# Antibody Fv substitutions against an (S)-ureidoglycine aminohydrolase cupin domain-containing protein

Target, an (S)-ureidoglycine aminohydrolase cupin domain-containing protein: MSGDGGGTDETGAAGATGAAGAVRLTPGEVTDAATRPLAHEPVPDDQVVAGAPTTAYGELDVSADGARELGVWEMTPGAMRDTESDEVFLVIAGRATVEFIDPALPAIELAPGSLVRLEAGMRTVWTVHETLRKLYVAP

Starting Fv, numbered sequentially along each chain: VH: EVQLQQSGAELVRPGALVKLSCKASGFTYNSILIHWVKQRPEQGLEWIGWIFLLNGSTIYDPRFRGKASITADTSSNTAYLQLSSLTSEDAAVYYCATTPAVFALGMDYWGQGTTLTVSA VL: DIQMTQSPSSLFASLGGKVTITCKASQDVDDFLAWFQHKPGKGPRLLIHYASRLQPGIPSRFSGSGSGRDYSFSISNLEPEDIATYYCLQYYNPYTFGGGTKLEIK

Predicted complex (target, then binder):
């Protein structure tokens, strides 16, 4: 789960969705990941690098053993520093630049269709140019 | 190429108000910070504040609250620094600065500077 | 509000020598610490960011180190072009310059 405000998403989300298997996609039904409404929270002040960005996420499917989560994450324009967790994500809307503080890697430019793997402990800065929504699988 | 073009030198009277400009160009996106920095030979560099050009949000160093007001015109990618109730302490060179990427540091492109002179 | 204490305020050094400048932050800045060179009649030039990372095109004789609250900047093999004032900048929250160090070469 990249780009969230540390414990804020977990606090709200964990309490609401903590039961294993409680959030599952229904077989055979279409889920609109691209446009479903998400509840945004401000990025914590000590993580804001520019603007007044907000983030949101929504779990779509949590495996029965709780080990794998599929969800959507969204960030509004601004810049935020963060520490990443293990995930793979596909950008479905928006544009952003991700800079890697540690380890030092070249910055990446994100657009719809971008597929990226993040490792736990990566320190990053996300600069969102147009509201970015990504589908993620964690880990 | 990233460029910051600042307005020309100003000569103003004590107690007056002045508005300096900084036009940004060469960026793909206007989701960038424009910083204002004051430079006096005996006092060095002082960070005044930044504006996020996309939406106009600002942060100031506490020492400049009440003195400085940073605004922007998003249609022209121009940031402004307004200084009020001018005194001799405000005479300085004022720089704007930015970067397309913010992690490393938001100040690797600088305008040419605007000299402000305050004289009776 | 994070305060930066930069030492010394001025230095004299010899060509080919080495100088070291220090900055101390009033609180941990998590390596969000930069070093700038400023010459008369020119805008500041970013040399080092994130405490120790050289900007592209900056010679390796410039170096930075430190962590937490305590940071150092060194120039080895001093050249005439290094005559300038040097500033640290914390950019953890939000931005604060050090007082500067004027370097003169004799």
């Amino acid at each position: 789960m990249s780009g969230d405000g540390g414990g804020t998403d977990e606090t709200g989300a964990a309490g609401a969705t903590g039961a294993a298997g409680a959030v599952r996609l229904t077989p055979g039904e279409v889920t609109d990941a691209a446009t479903r409404p998400l509840a945004h929270e401000p990025v914590p002040d000590d993580q804001v690098v520019a603007g007044a960005p907000t983030t949101a996420y929504g779990e779509l499917d949590v495996s029965a053993d709780g080990a794998r989560e599929l969800g959507v994450w969204e960030m509004t324009p601004g810049a935020m520093r963060d520490t990443e967790s293990d995930e793979v994500f596909l950008v479905i809307a928006g544009r952003a630049t991700v800079e890697f503080i540690d380890p030092a890697l070249p910055a990446i430019e994100l657009a719809p269709g971008s597929l990226v793997r993040l490792e736990a402990g990566m320190r990053t800065v996300w600069t969102v140019h147009e509201t970015l929504r990504k589908l993620y699988v964690a880990p | 190429e990233v460029q910051l073009q600042q307005s020309g030198a100003e000569l103003v009277r004590p107690g007056a108000l002045v508005k300096l400009s900084c036009k940004a160009s060469g960026f793909t996106y206007n989701s960038i910070l424009i910083h204002w920095v004051k430079q006096r030979p005996e006092q060095g560099l002082e960070w005044i504040g930044w504006i996020f050009l996309l939406n106009g949000s600002t942060i100031y160093d506490p020492r400049f609250r009440g003195k400085a007001s940073i605004t922007a015109d998003t249609s022209s990618n121009t940031a402004y620094l307004q200084l009020s109730s001018l005194t001799s302490e405000d005479a300085a060179v004022y720089y704007c600065a930015t970067t397309p990427a913010v992690f490393a540091l938001g100040m690797d492109y600088w305008g040419q500077g605007t000299t402000l002179t305050v004289s009776a | 509000d994070i305060q930066m204490t930069q030492s010394p305020s001025s230095l004299f050094a010899s060509l080919g020598g080495k100088v070291t400048i220090t900055c101390k932050a009033s609180q941990d800045v998590d390596d969000f610490l930069a070093w700038f060179q400023h010459k008369p009649g020119k805008g500041p030039r970013l040399l080092i960011h994130y405490a120790s990372r050289l900007q592209p095109g900056i010679p390796s004789r410039f170096s930075g180190s430190g962590s937490g609250r305590d940071y150092s900047f060194s120039i080895s093999n001093l050249e005439p072009e290094d005559i300038a004032t040097y500033y640290c900048l914390q950019y953890y929250n939000p931005y604060t310059f050090g007082g500067g160090t004027k370097l003169e070469i004799k």

All structures and effects on binding described here are computed predictions, not measurements.

## Light-chain Y91R

Against the starting design, the Y91R mutant wins on predicted affinity. In CDR-L3, Y91 only grazes target R81, whereas R91 forms a backbone hydrogen bond with it. A second positive charge is not an obvious fit beside an arginine, so the benefit may come from how the loop's main chain sits. This mutant becomes the reference.

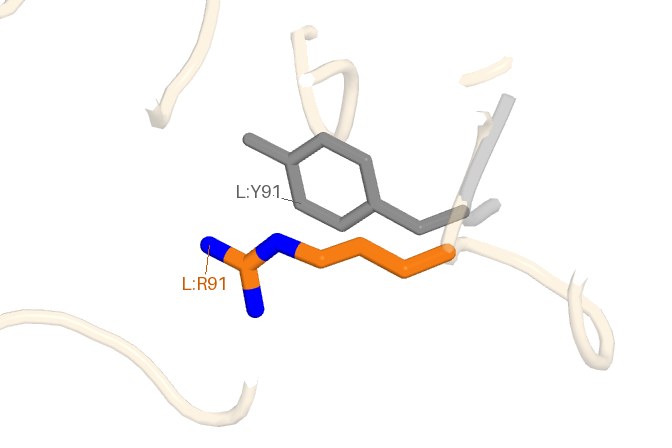
Light-chain Y91R, in the close-up colours of gray for the old side chain, orange for the new and blue for target residues, none of which is near enough to appear here. Only one of the repeated predictions is pictured each time, with dashes for its possible hydrogen bonds; the text counts only contacts that most of the models share.

## Heavy-chain Y29N

What Y29N does to predicted binding is weaken it. Y29, in CDR-H1, lies against target R95 and H129, while asparagine keeps only a faint contact with H129. The shorter side chain probably lacks the reach to cover these residues. The reference keeps Y29.

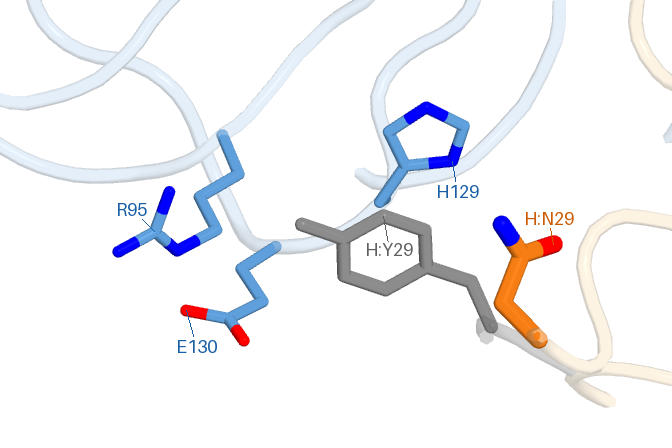
Heavy-chain Y29N with target R95, H129 and E130.

## Heavy-chain N55D and light-chain Y92F

Our model estimates that N55D/Y92F boosts binding. In CDR-H2, N55 has no persistent contact with the target, and D55 just reaches loop residues G51 and A52. In CDR-L3, Y92 rests against target R81 and makes a backbone hydrogen bond to it, while F92 only brushes that arginine.

These contacts do not explain the gain, and neither substitution is tested alone. Both enter the reference.

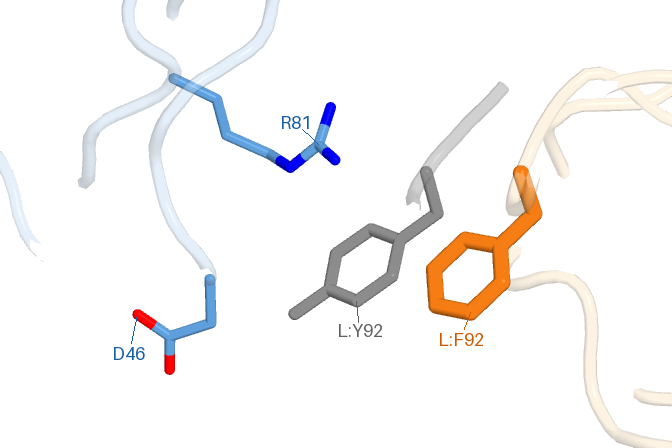
Light-chain Y92F with target D46 and R81.

## Heavy-chain S31Y/D55N

When S31Y/D55N is introduced into the reference, predicted binding is greatly weakened. Beforehand, S31 in CDR-H1 hydrogen-bonds to target H129, and D55 lightly contacts G51 and A52. The mutant cannot be placed reliably on the target, so its contacts are unknown.

D55N restores a residue that earlier designs accommodate. Suspicion therefore falls on fitting a bulky tyrosine into a serine's space, although the pair does not isolate that effect. The reference stands.

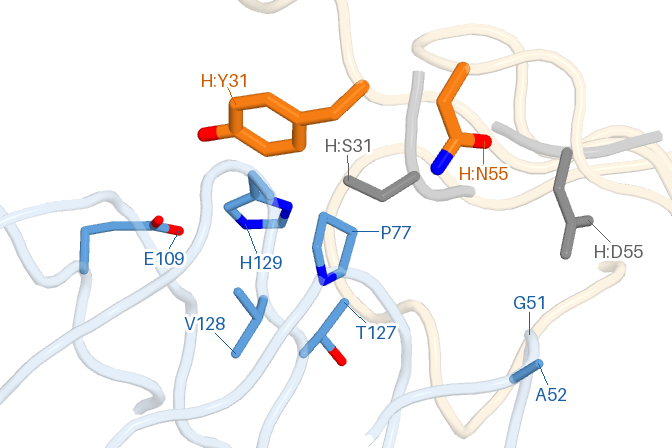
Heavy-chain S31Y/D55N with target G51, A52, P77, E109, T127, V128 and H129.

## Heavy-chain L105V

The L105V substitution is essentially neutral with respect to predicted affinity. Leucine and valine at this CDR-H3 position both skim target E99. Their neighbours in the loop adjust: A101 takes over from V102 against E99, and F103 leaves target A50 and A79. The changes apparently balance, and the reference keeps L105.

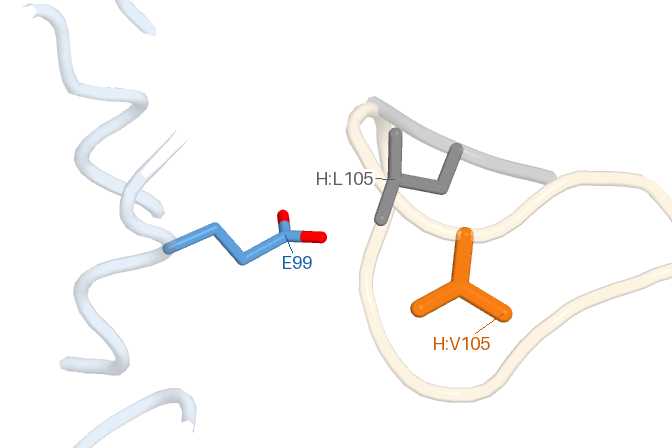
Heavy-chain L105V with target E99.

## Heavy-chain T99A/L105V

Note on T99A/L105V: predicted binding goes up. Position 99 of CDR-H3 makes no lasting target contact as either threonine or alanine, and V105 lacks the slight contact that L105 has with target E99. The loop rearranges much as it does with L105V alone, but F103 now also settles against target I101.

Since L105V alone is neutral, T99A appears to make the difference, at least alongside V105. It presumably acts indirectly, through the shape of the loop. Both substitutions are carried forward.

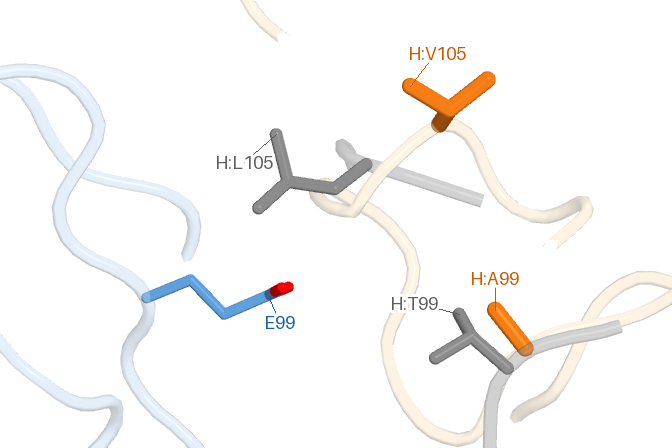
Heavy-chain T99A/L105V with target E99.

## Heavy-chain F52L and light-chain D30L

Against the reference, the F52L/D30L mutant loses heavily on predicted affinity. F52 in CDR-H2 covers target A50, G51 and G78, whose minimal side chains let a flat ring approach the backbone. D30 in CDR-L1 forms a salt bridge with target R123.

The model finds no dependable arrangement for the mutant complex. Leucine offers neither the flat face nor the negative charge, and either loss could be responsible. The reference is unchanged.

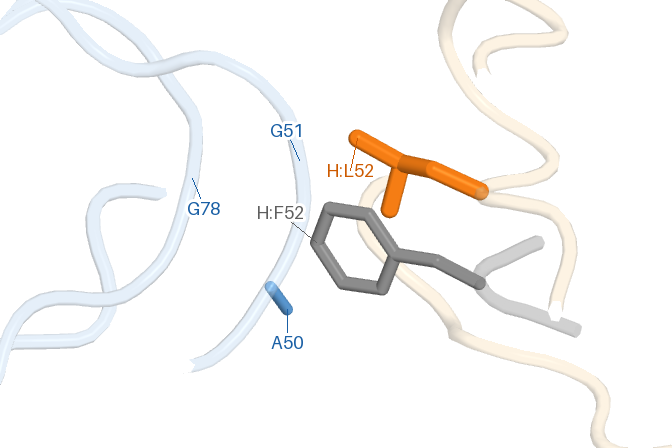
Heavy-chain F52L with target A50, G51 and G78.

## Heavy-chain F103L

What F103L does to predicted binding is weaken it. Both residues at this CDR-H3 position make a backbone hydrogen bond to target E99 and lie against E99, I101 and V125. With the same partners retained, the contacts give no clear cause. The smaller leucine may fill this strand surface less well in the present loop conformation. F103 stays in the reference.

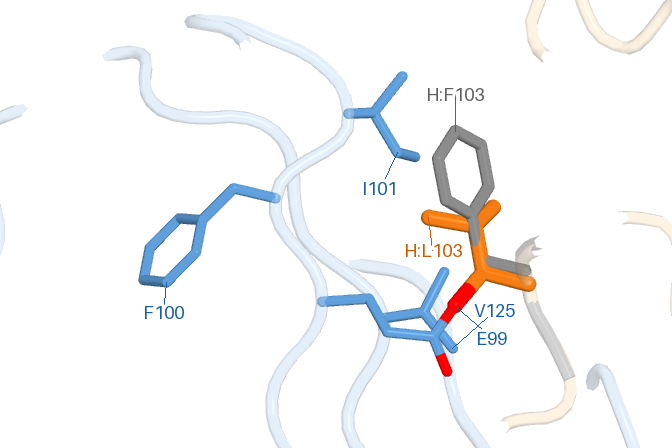
Heavy-chain F103L with target E99, F100, I101 and V125.

## Heavy-chain P100G/V102S/F103L

Our model estimates that P100G/V102S/F103L boosts binding. Position 100 stays off the target, but glycine frees a backbone that proline constrains. V102 touches target A79 and bonds to E99 through its backbone; S102 leaves A79 and hydrogen-bonds to E99, a carboxylate well suited to a hydroxyl partner. L103 keeps the backbone bond to E99 but now rests against T127 instead of E99, I101 and V125.

Elsewhere in the heavy chain, Y29 trades its contact with target R95 for a hydrogen bond to E109, L33 and W50 gain contact with A50 and G51 respectively, and A101 leaves E99. Light-chain R53 loses a bond to the backbone of target F100.

F103L is unfavorable alone, so its neighbours either outweigh its cost or reshape CDR-H3 to suit leucine. All three substitutions enter the reference.

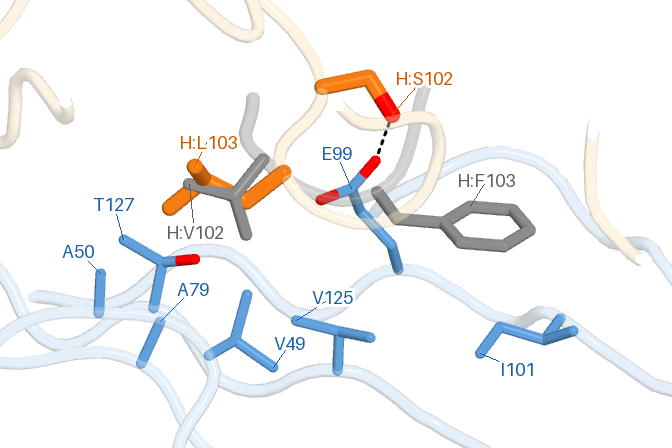
Heavy-chain V102S/F103L with target V49, A50, A79, E99, I101, V125 and T127.

## Heavy-chain F52W and light-chain D30N

When F52W/D30N is introduced into the reference, modelled binding falls sharply. The residues replaced are again the ring over target A50, G51 and G78 and the salt-bridge partner of R123, and again no trustworthy placement emerges.

Tryptophan keeps aromatic character but may be too large, while asparagine keeps aspartate's shape without its charge. As with F52L/D30L, the two effects cannot be separated. Neither substitution is kept.

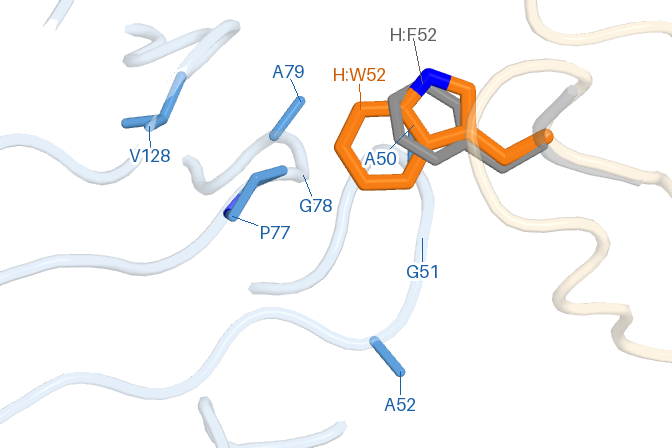
Heavy-chain F52W, laid onto the earlier design's pose, with target A50, G51, A52, P77, G78, A79 and V128.

## Heavy-chain Y29Q and light-chain R53L

The Y29Q/R53L pair is about neutral with respect to predicted affinity. Q29 gives up tyrosine's hydrogen bond to target E109, but stays against H129 and hydrogen-bonds to it. In CDR-L2, R53 bonds to the backbone of target I101, which L53 merely grazes. Heavy-chain L54 also loses contact with target P77.

Glutamine is longer than the asparagine tried earlier, which may be why it stays engaged with H129. A gain at one site could also mask a loss at the other. The reference remains as it is.

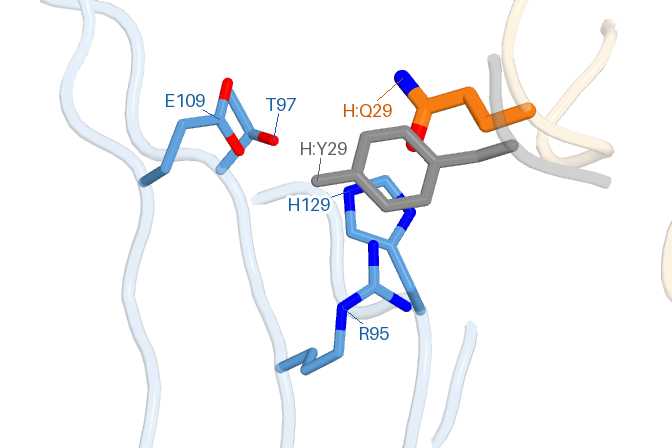
Heavy-chain Y29Q with target R95, T97, E109 and H129.

## Heavy-chain W50M and light-chain Y50V

Note on W50M/Y50V: predicted binding goes far down. Heavy-chain W50, in CDR-H2, covers target A50 and G51, whereas methionine has only a glancing contact with V49. Light-chain Y50, in CDR-L2, lies against target I101 and R123 and hydrogen-bonds to R123; valine retains only I101.

The Fv shifts on the target. Light-chain D31 gains a salt bridge and D30 a backbone bond to R123, but light-chain R91 loses its bond to R81. In the heavy chain, S57 leaves G51 and Y29 moves from E109 to R95. The new contacts apparently cannot replace two broad aromatic surfaces, and the reference stands.

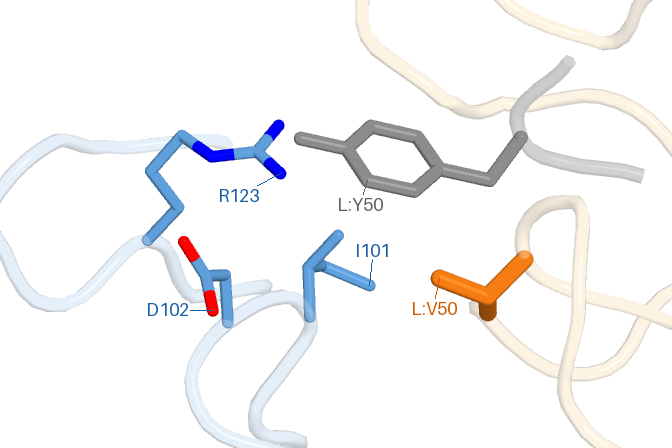
Light-chain Y50V with target I101, D102 and R123.

## Heavy-chain S31N and light-chain Y50S

Against the reference, the S31N/Y50S mutant loses by a wide margin on predicted affinity. N31 preserves serine's hydrogen bond to target H129 and adds one to the backbone of V128. S50, however, loses tyrosine's hold on R123 and scarcely reaches I101. Light-chain D30 and D31 make the same new bonds to R123 as in the previous mutant, light-chain R53 meets target A104, and heavy-chain Y29 loses its bond to E109.

Because position 31 keeps its partner and both mutants lacking light-chain Y50 fare much worse, the missing tyrosine is the likelier cause, though it is never tested alone. Neither substitution is carried forward.

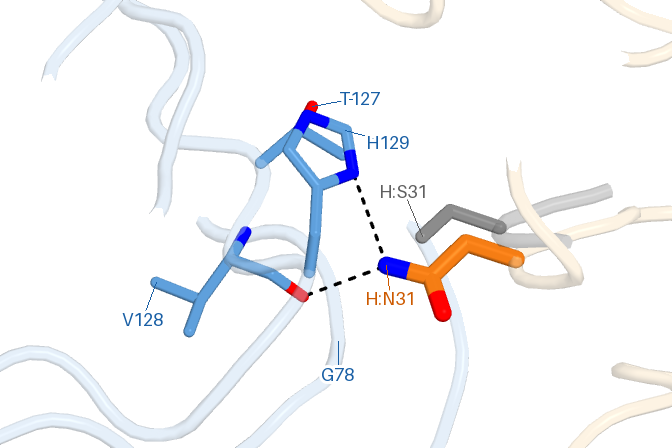
Heavy-chain S31N with target G78, T127, V128 and H129.

## Light-chain D30S/R91S

What D30S/R91S does to predicted binding is weaken it. S30 has a backbone hydrogen bond to target R123 in place of the salt bridge. S91 keeps the backbone bond to target R81, showing that this bond does not require arginine, and removes the close approach of like charges. Heavy-chain Y29 and D55 lose their hydrogen bonds to target E109 and the A52 backbone, respectively.

Any relief of repulsion seems too small to offset these losses, of which the salt bridge is the most direct. The reference keeps D30 and R91.

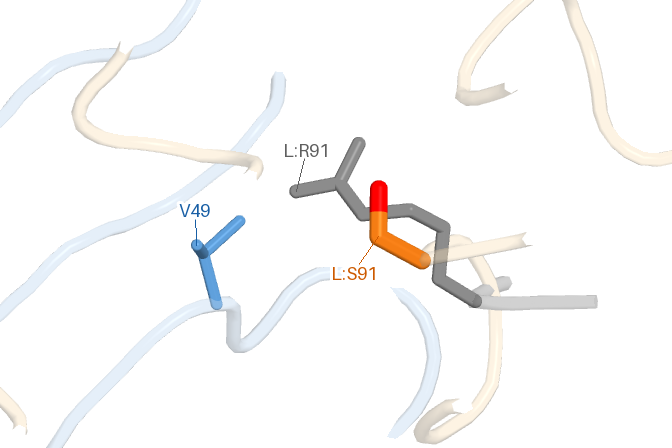
Light-chain R91S with target V49.

## Heavy-chain L33D

Our model estimates that L33D does not appreciably change binding. L33 in CDR-H1 rests against target A50, which aspartate only brushes. Heavy-chain L103 gains contact with target V49, while the Y29 and D55 bonds to E109 and A52 disappear again. These contacts seem individually modest or easily compensated. The reference keeps L33.

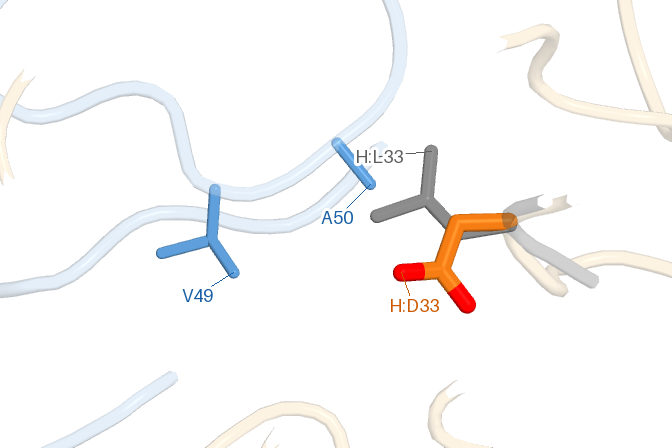
Heavy-chain L33D with target V49 and A50.

## The final design and what the target favors

The best design overall carries heavy-chain N55D/T99A/P100G/V102S/F103L/L105V and light-chain Y91R/Y92F. It is predicted to bind far better than the starting Fv, with a confidently modelled interface.

Final sequence: VH: EVQLQQSGAELVRPGALVKLSCKASGFTYNSILIHWVKQRPEQGLEWIGWIFLLDGSTIYDPRFRGKASITADTSSNTAYLQLSSLTSEDAAVYYCATAGASLAVGMDYWGQGTTLTVSA VL: DIQMTQSPSSLFASLGGKVTITCKASQDVDDFLAWFQHKPGKGPRLLIHYASRLQPGIPSRFSGSGSGRDYSFSISNLEPEDIATYYCLQRFNPYTFGGGTKLEIK

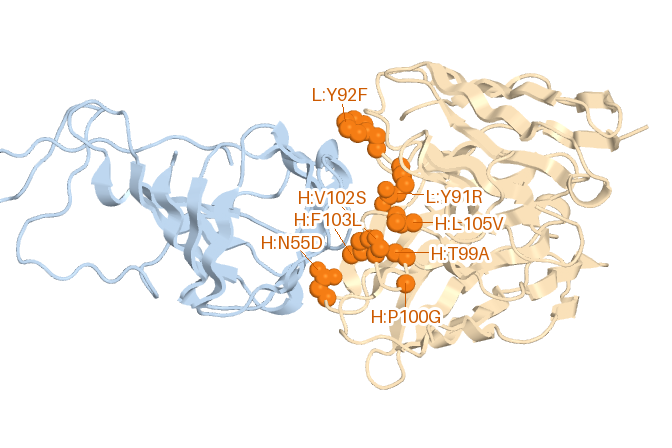
The whole final complex, with the target in pale blue, the Fv in pale orange and side chains that differ from the start as orange spheres.

The predictions favor aromatic rings at heavy-chain W50 and F52, over the small target residues A50, G51 and G78. On the light chain, they favor Y50 against target I101 and R123, with a negative charge at position 30 to pair with R123. Every mutant that alters one of these positions fares worse, although each also carries a second substitution.

Around target E99, the favored CDR-H3 offers backbone hydrogen bonds from L103 and A104 and a small polar side chain at S102. Small residues at heavy-chain 99 and 100 accompany gains without touching the target. Leucine at 103 is favored only together with G100 and S102.

Near target H129, the predictions favor a small hydrogen-bonding residue at heavy-chain 31 and a longer side chain at 29, either tyrosine or possibly glutamine. Light-chain R91 and F92 engage target R81 through their backbones, and F92 and N93 lie against D46. Heavy-chain 33 and 105 appear more tolerant of change.

The changes to avoid, on these predictions, are replacing heavy-chain W50 or F52 or light-chain Y50, neutralizing light-chain D30, shortening heavy-chain Y29 to asparagine and, probably, adding aromatic bulk at heavy-chain 31.